Q: The site in question has a tryptophan on one of its helices, and the target is a Bacteroidota protein containing a type I restriction enzyme R protein N-terminal domain.

Target: MNIQFPKYEPQLKTVDQKPQIRCLVRKKWVAFTKEEWVRQNWLHYLIEVMKYPASLIAVEKEIHLGELKKRVDILVYKNSAPWILIECKEQDIALSVQTIQQILTYQTVLQSGILIVSNGNDTKAFQIIGTQIQQITQLPKY

Starting minibinder: TKFQRYAKELEDAIAKNETYFQIGTRLEDVYKGYDDLRKAGKATPEDERRFEDVVRRAFAFLAQ

In silico complex, binder last:
């Protein structure tokens, strides 16, 4: 599916000739990278277009896969449980089988109902119902 | 150089009113290209002026 990110007014600055962007959720300055640009546009889309509560969105949350520590890009909660997991890639990286496998391993811990992988140009979204995985073309209403 | 190519692409993208999302992506390329050029000791005063100019124009475009 193709998500059209609406225009918003990002907070940008230059520090020592390196760009920074303010995270809409974490409320702090982070390095402005292609992946961060995708992530911030996703956050804006979730909050302003989909009207998801900003207080129920986590960014770069640490999870444990056994003894391994991993950070998920965006996690949306609903009913006090993980609901939507979004993995962001920079625009130049094609979405691959490996990208999908990565997000599926997070599912073993988070048990979110919806998995999304996006590079900003291409987005693949899946709904998980029991053991069934179904590709979806629209995000649910909150 | 990569910087000169990225700067031209961003200039052209602004002039053609490319999408807001795409301008942000190209801006990151410009920063990286200039940083690589500067670390290699190859940045000229013309490169620096172009860098500063295109970054300023991109920030103005994104702030609209």
């Amino acid at each position: 599916m193709n998500i059209q990110f609406p225009k918003y007014e990002p907070q940008l600055k230059t520090v020592d000739q390196k760009p920074q962007i303010r995270c809409l959720v974490r409320k702090k300055w982070v390095a402005f990278t292609k992946e961060e640009w995708v992530r911030q546009n996703w956050l804006h889309y979730l909050i302003e277009v989909m009207k998801y509560p900003a207080s129920l969105i986590a960014v770069e949350k640490e999870i444990h896969l056994g003894e391994l520590k991993k950070r998920v890009d965006i996690l949306v909660y609903k009913n006090s449980a993980p609901w939507i997991l979004i993995e962001c890639k920079e625009q130049d990286i094609a979405l691959s089988v490996q990208t999908i496998q990565q997000i599926l391993t997070y599912q073993t811990v988070l048990q979110s109902g919806i998995l999304i992988v996006s590079n900003g140009n291409d987005t693949k979204a899946f709904q998980i119902i029991g053991t069934q995985i179904q590709q979806i073309t629209q995000l649910p209403k909150y | 150089t990569k910087f000169q190519r990225y700067a031209k692409e961003l200039e052209d993208a602004i002039a053609k009113n490319e999408t807001y999302f795409q301008i942000g992506t190209r801006l990151e390329d410009v920063y990286k290209g200039y940083d690589d050029l500067r670390k290699a000791g190859k940045a000229t005063p013309e490169d620096e002026r172009r860098f500063e100019d295109v970054v300023r124009r991109a920030f103005a475009f994104l702030a609209q």

How do they meet?

A: Mostly through the binder's second helix, which lies against that tryptophan, Trp37, and nearby strands and loops. All structures and binding outcomes here are computed, with nothing measured in the lab.

Q: Consider R38K. Does it raise, lower or preserve binding?

A: It is predicted to preserve it. Lysine, long and positive like the binder's Arg38, keeps the hydrogen bond to target Gln17. The starting design stays.

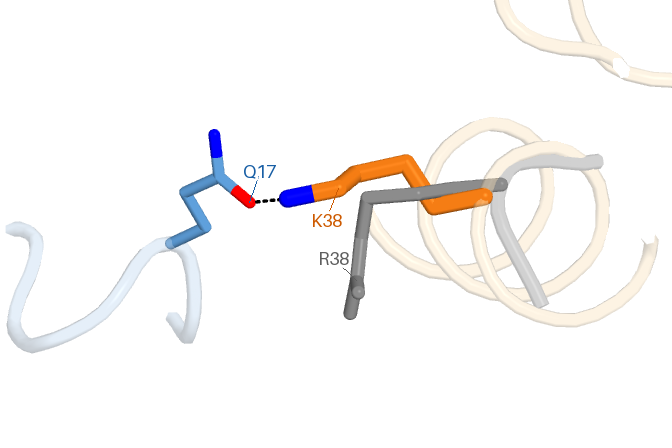
R38K beside target Gln17, with the old side chain gray, the new one orange and target residues blue. These views use one predicted model apiece and draw its polar contacts as dashes; the text goes by what most predictions agree on, which may be fewer bonds.

Q: My colleague thinks the mutant with Y31F, A63L and Q64E binds more poorly. Is that true?

A: Yes, by prediction, so it is dropped. Binder Tyr31 had hydrogen-bonded to target Thr14, Ala63 grazed target Glu9, and the backbone of Gln64 bonded to target Lys7. The mutant has no reliable pose, and no single change can be blamed.

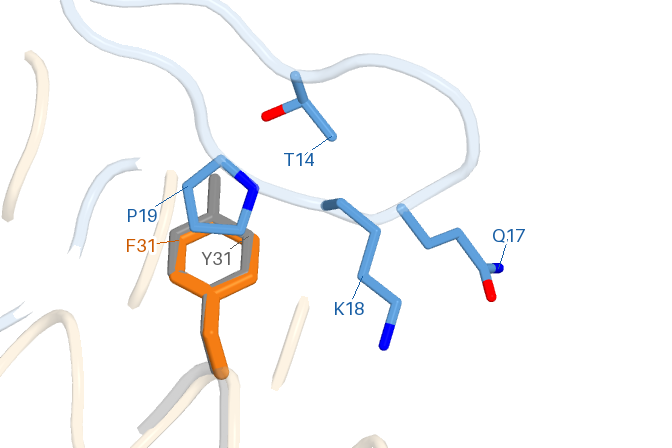
Y31F with target Thr14, Gln17, Lys18 and Pro19.

Q: Do F21E, Y31M and L62M make the binder stickier?

A: No, less sticky in the model, which cannot place it with confidence. Binder Phe21 had nestled among target Phe5, Trp37, Val38, Asn41 and Gly120. A charge probably suits that largely nonpolar pocket badly, though the two methionines may contribute.

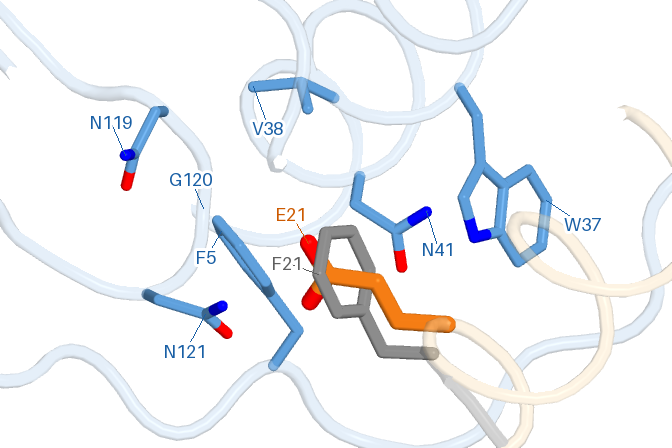
F21E, laid onto the earlier design's pose, with target Phe5, Trp37, Val38 and Asn41.

Q: Tell me whether F21D alone leaves binding better or worse.

A: Worse, as computed, again without a dependable pose. Aspartate is short, charged and costly to bury, so the pocket beside target Trp37 seems to need something like the original ring.

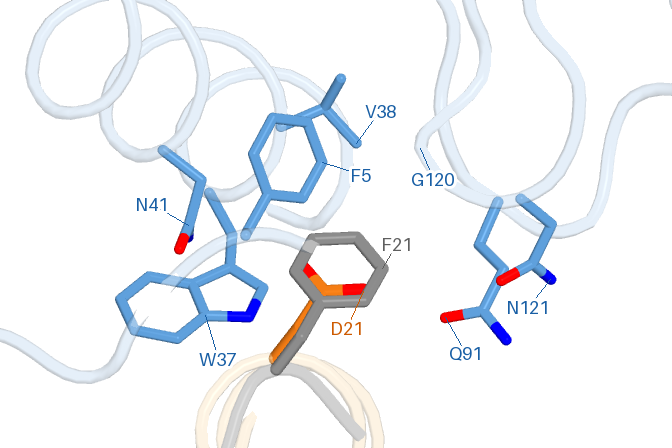
F21D, laid onto the earlier design's pose, with target Phe5, Trp37, Val38 and Asn41.

Q: Do E28M, Y31F and Q64R strengthen binding?

A: No, predicted binding stays about the same, and the start remains the best design so far. On the binder, Met28 adds target Pro19 to the glutamate's contacts, Phe31 keeps Pro19 but loses the Thr14 bond, and Arg64 brings positive charge near target Lys7. Gains and losses may cancel.

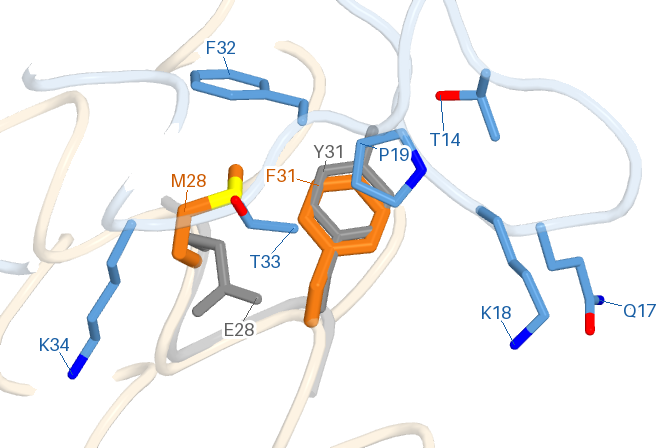
E28M and Y31F with target Thr14, Pro19, Phe32, Thr33 and Lys34.

Q: What is the net effect of T25F?

A: A large predicted gain, making this the best design so far. Binder Thr25 touched target Lys34 and hydrogen-bonded to Gln91. Phenylalanine gives up the bond but touches both and also reaches target Trp37 and Val38. Covering that hydrophobic surface probably outweighs the lost polar contact.

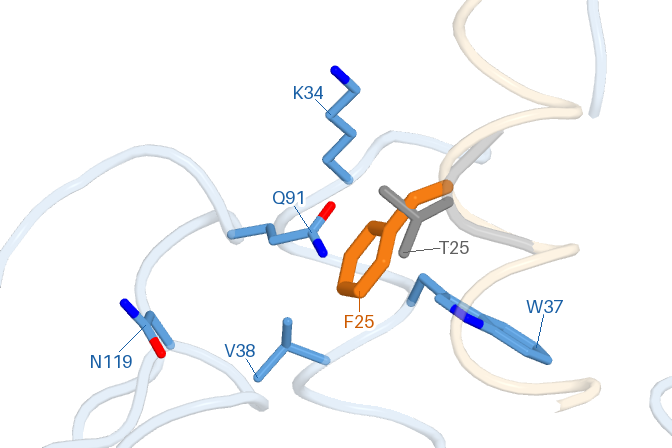
T25F with target Lys34, Trp37, Val38 and Gln91.

Q: Consider adding Y20H, Y31F and K32E. Does binding rise, fall or hold?

A: It rises greatly in the prediction, and all three are carried forward. Binder His20 keeps the tyrosine's contact with target Lys7, loses Trp37, and hydrogen-bonds to the backbone of target Tyr8. Binder Phe31 rests on target Gln17 and Pro19 without the Thr14 bond. Binder position 32 has no steady contact before or after. The credit cannot be divided.

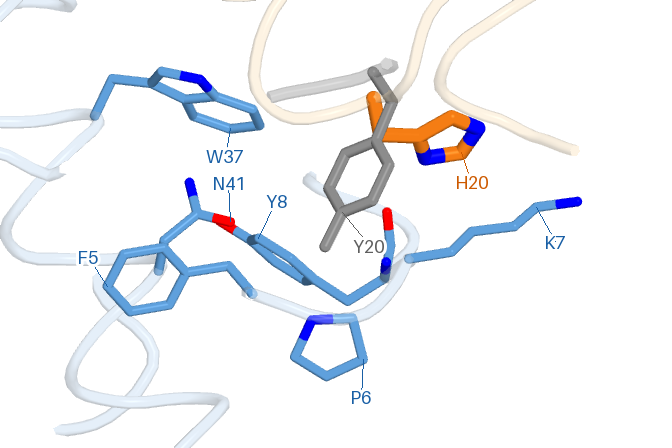
Y20H with target Lys7, Tyr8 and Trp37.

Q: Is my colleague right that the F25Y mutant binds more poorly than the best design so far?

A: Yes, according to the model. The tyrosine hydrogen-bonds to target Glu90 and Asp92 but leaves Trp37 and Val38. Its hydroxyl appears to draw the ring off the hydrophobic patch, so Phe25 stays in the binder.

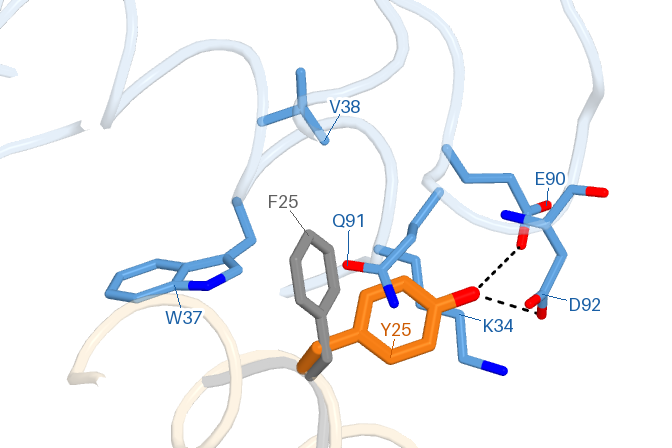
F25Y with target Trp37, Val38, Glu90 and Asp92.

Q: Does R38N make the binder stickier?

A: No, it is expected to be about equally sticky, and is not kept. Asparagine retains the hydrogen bond to target Gln17, while shedding both the arginine's packing there and its like charge near target Lys18.

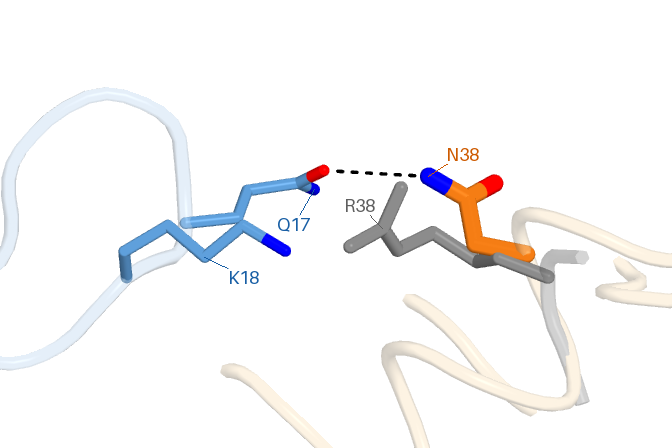
R38N with target Gln17 and Lys18.

Q: Tell me whether F31I, D35Y and R38H leave binding better or worse.

A: Far worse, by prediction. Binder Ile31 trades target Gln17 for Phe32, His38 only brushes Gln17, and Tyr35 makes no steady contact where Asp35 had a salt bridge to target Lys18. Losing that bridge is a plausible cause, but it is not isolated.

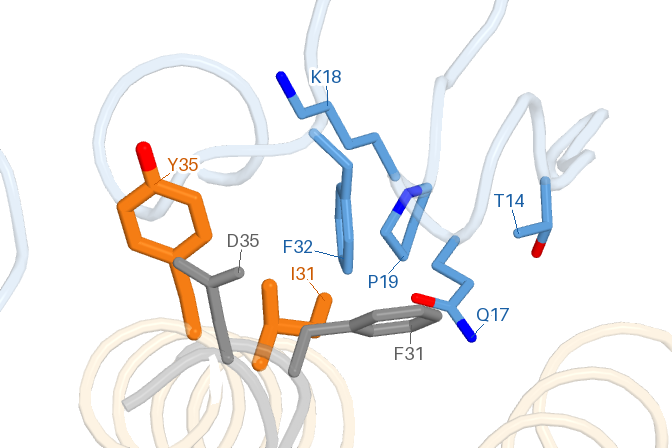
F31I and D35Y with target Gln17, Lys18, Pro19 and Phe32.

Q: Does F25H strengthen binding?

A: No, modelled binding gets weaker. Like tyrosine, histidine bonds to target Asp92 and loses Trp37 and Val38. A ring alone seems insufficient here if it is polar.

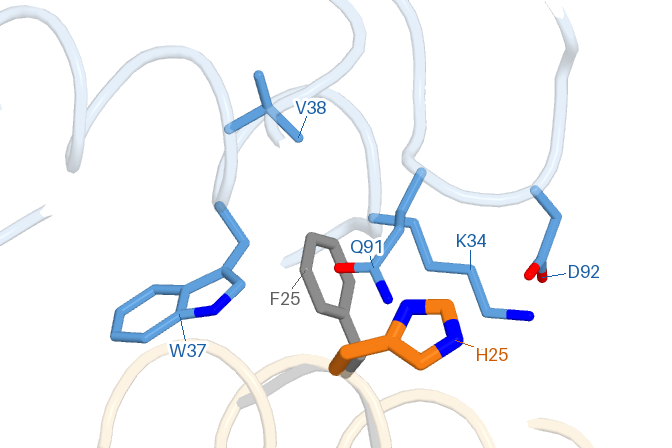
F25H with target Trp37, Val38, Gln91 and Asp92.

Q: What is the net effect of F25S, E28Y and Q64R?

A: A predicted loss. Binder Ser25 bonds to target Gln91 but gives up all the phenylalanine's packing, making it the likeliest cause. Binder Tyr28 keeps the glutamate's neighbors, and Arg64 makes a backbone bond to target Lys7, which the glutamine only grazed.

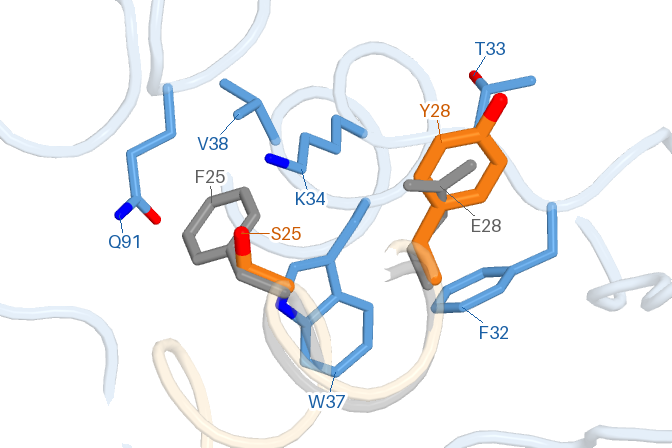
F25S and E28Y with target Phe32, Thr33, Lys34, Trp37 and Gln91.

Q: Consider D29A. Does it raise, lower or preserve binding?

A: It lowers predicted binding. Binder Asp29 forms a salt bridge with target Lys34, which alanine hardly reaches. The charge pair appears to matter, and the aspartate stays.

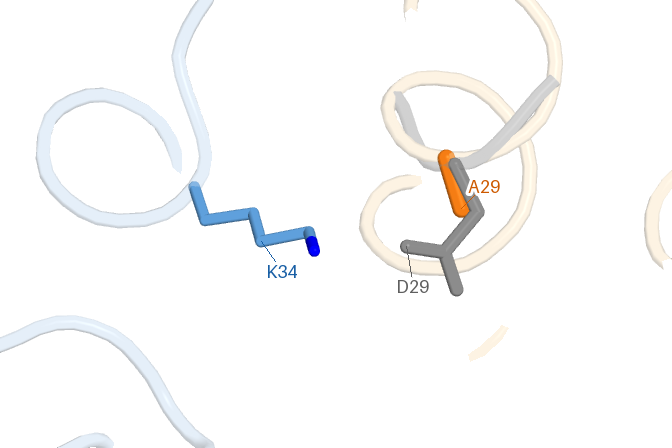
D29A with target Lys34.

Q: My colleague thinks the mutant with only E28Y binds more poorly. Is that so?

A: No, it is predicted to bind more strongly and becomes the best design so far. Tyrosine meets the same target residues as glutamate, Phe32, Thr33 and Lys34, so contacts alone don't explain the gain. A broad ring may simply cover them better. This also suggests Tyr28 was not what hurt the Ser25 mutant.

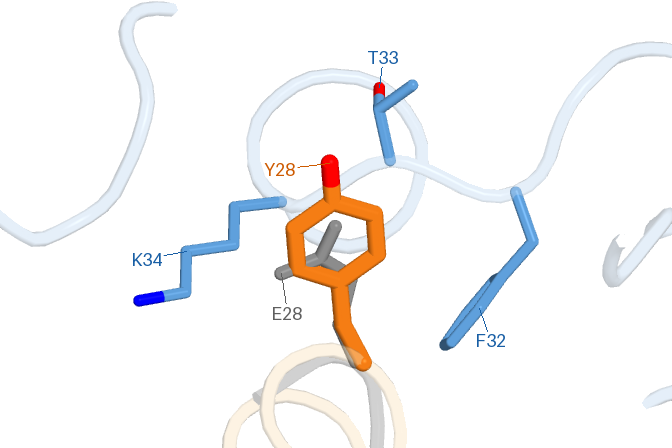
E28Y with target Phe32, Thr33 and Lys34.

Q: Does K39V make the binder stickier?

A: No, about equally sticky as computed, so binder Lys39 stays. Valine removes a positive charge near target Lys18 and makes no steady contact. That repulsion apparently costs little.

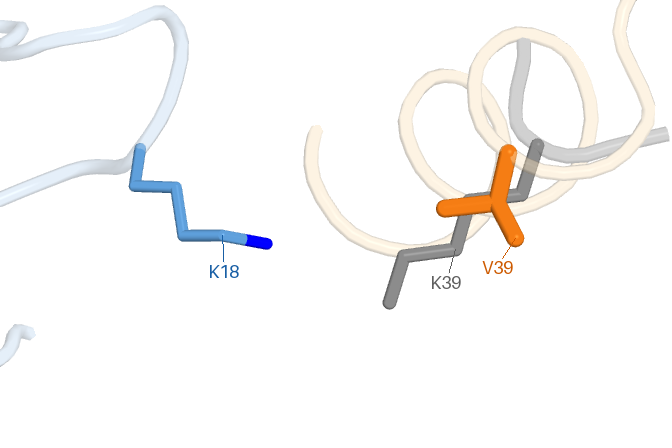
K39V with target Lys18.

Q: Tell me whether R38E leaves binding better or worse.

A: Neither; predicted binding looks about equal, and the change is not kept. Glutamate removes the like charge near target Lys18 but loses the hydrogen bond to Gln17. With lysine and asparagine also tolerated, this binder position seems to carry little weight.

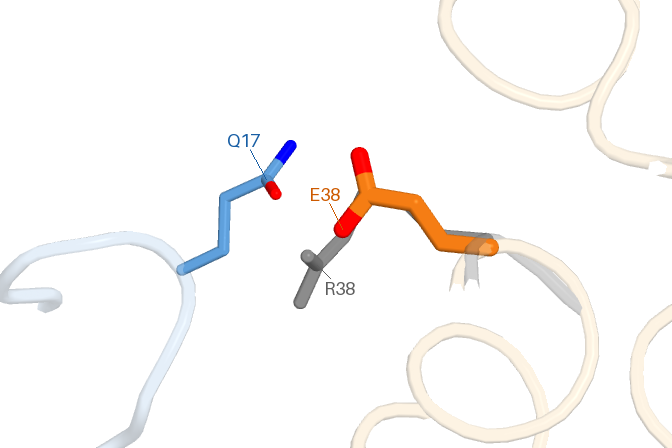
R38E with target Gln17.

Q: Do F25Y, Y28I and A63N strengthen binding?

A: No, it weakens in the prediction. Binder Tyr25 again leaves target Trp37 and Val38 for Asp92. Binder Ile28 keeps the tyrosine's neighbors, and Asn63 only skims target Glu9, where alanine had packed. F25Y was unfavorable alone and may be enough to explain this.

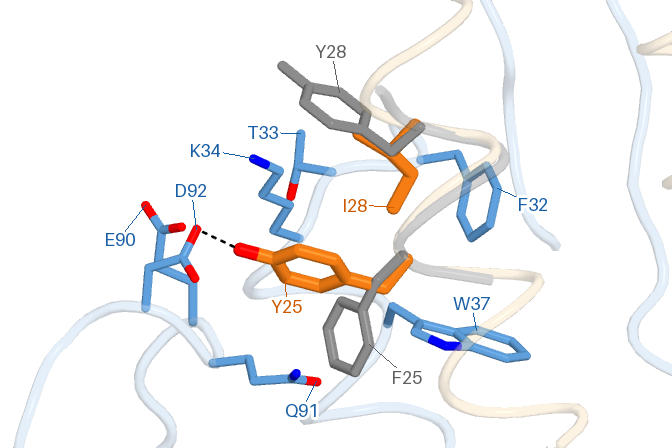
F25Y and Y28I with target Phe32, Lys34, Trp37 and Asp92.

Q: Which design is best overall?

A: The one carrying Y20H, T25F, E28Y, Y31F and K32E. It has a confidently modelled interface and is predicted to bind far better than the start.

Final design: TKFQRYAKELEDAIAKNETHFQIGFRLYDVFEGYDDLRKAGKATPEDERRFEDVVRRAFAFLAQ

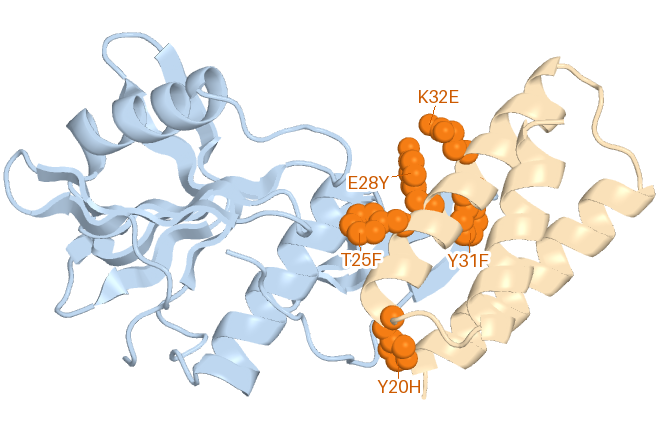
The whole final complex, with the target pale blue, the binder pale orange and side chains that differ from the start as orange spheres.

Q: What does this target want from a binder?

A: The predictions favor phenylalanines at binder positions 21 and 25, both against target Trp37 and Val38, and tyrosine at 28 over target Phe32, Thr33 and Lys34. They favor an acidic residue at 29 to pair with target Lys34, and probably one at 35 for target Lys18. Binder His20, Phe31 and Glu32 are supported only as a group, while positions 38 and 39 tolerate the substitutions tried singly. What to avoid is an acidic side chain at 21, or a small or polar one at 25, where hydrogen bonds do not appear to repay the lost hydrophobic contact.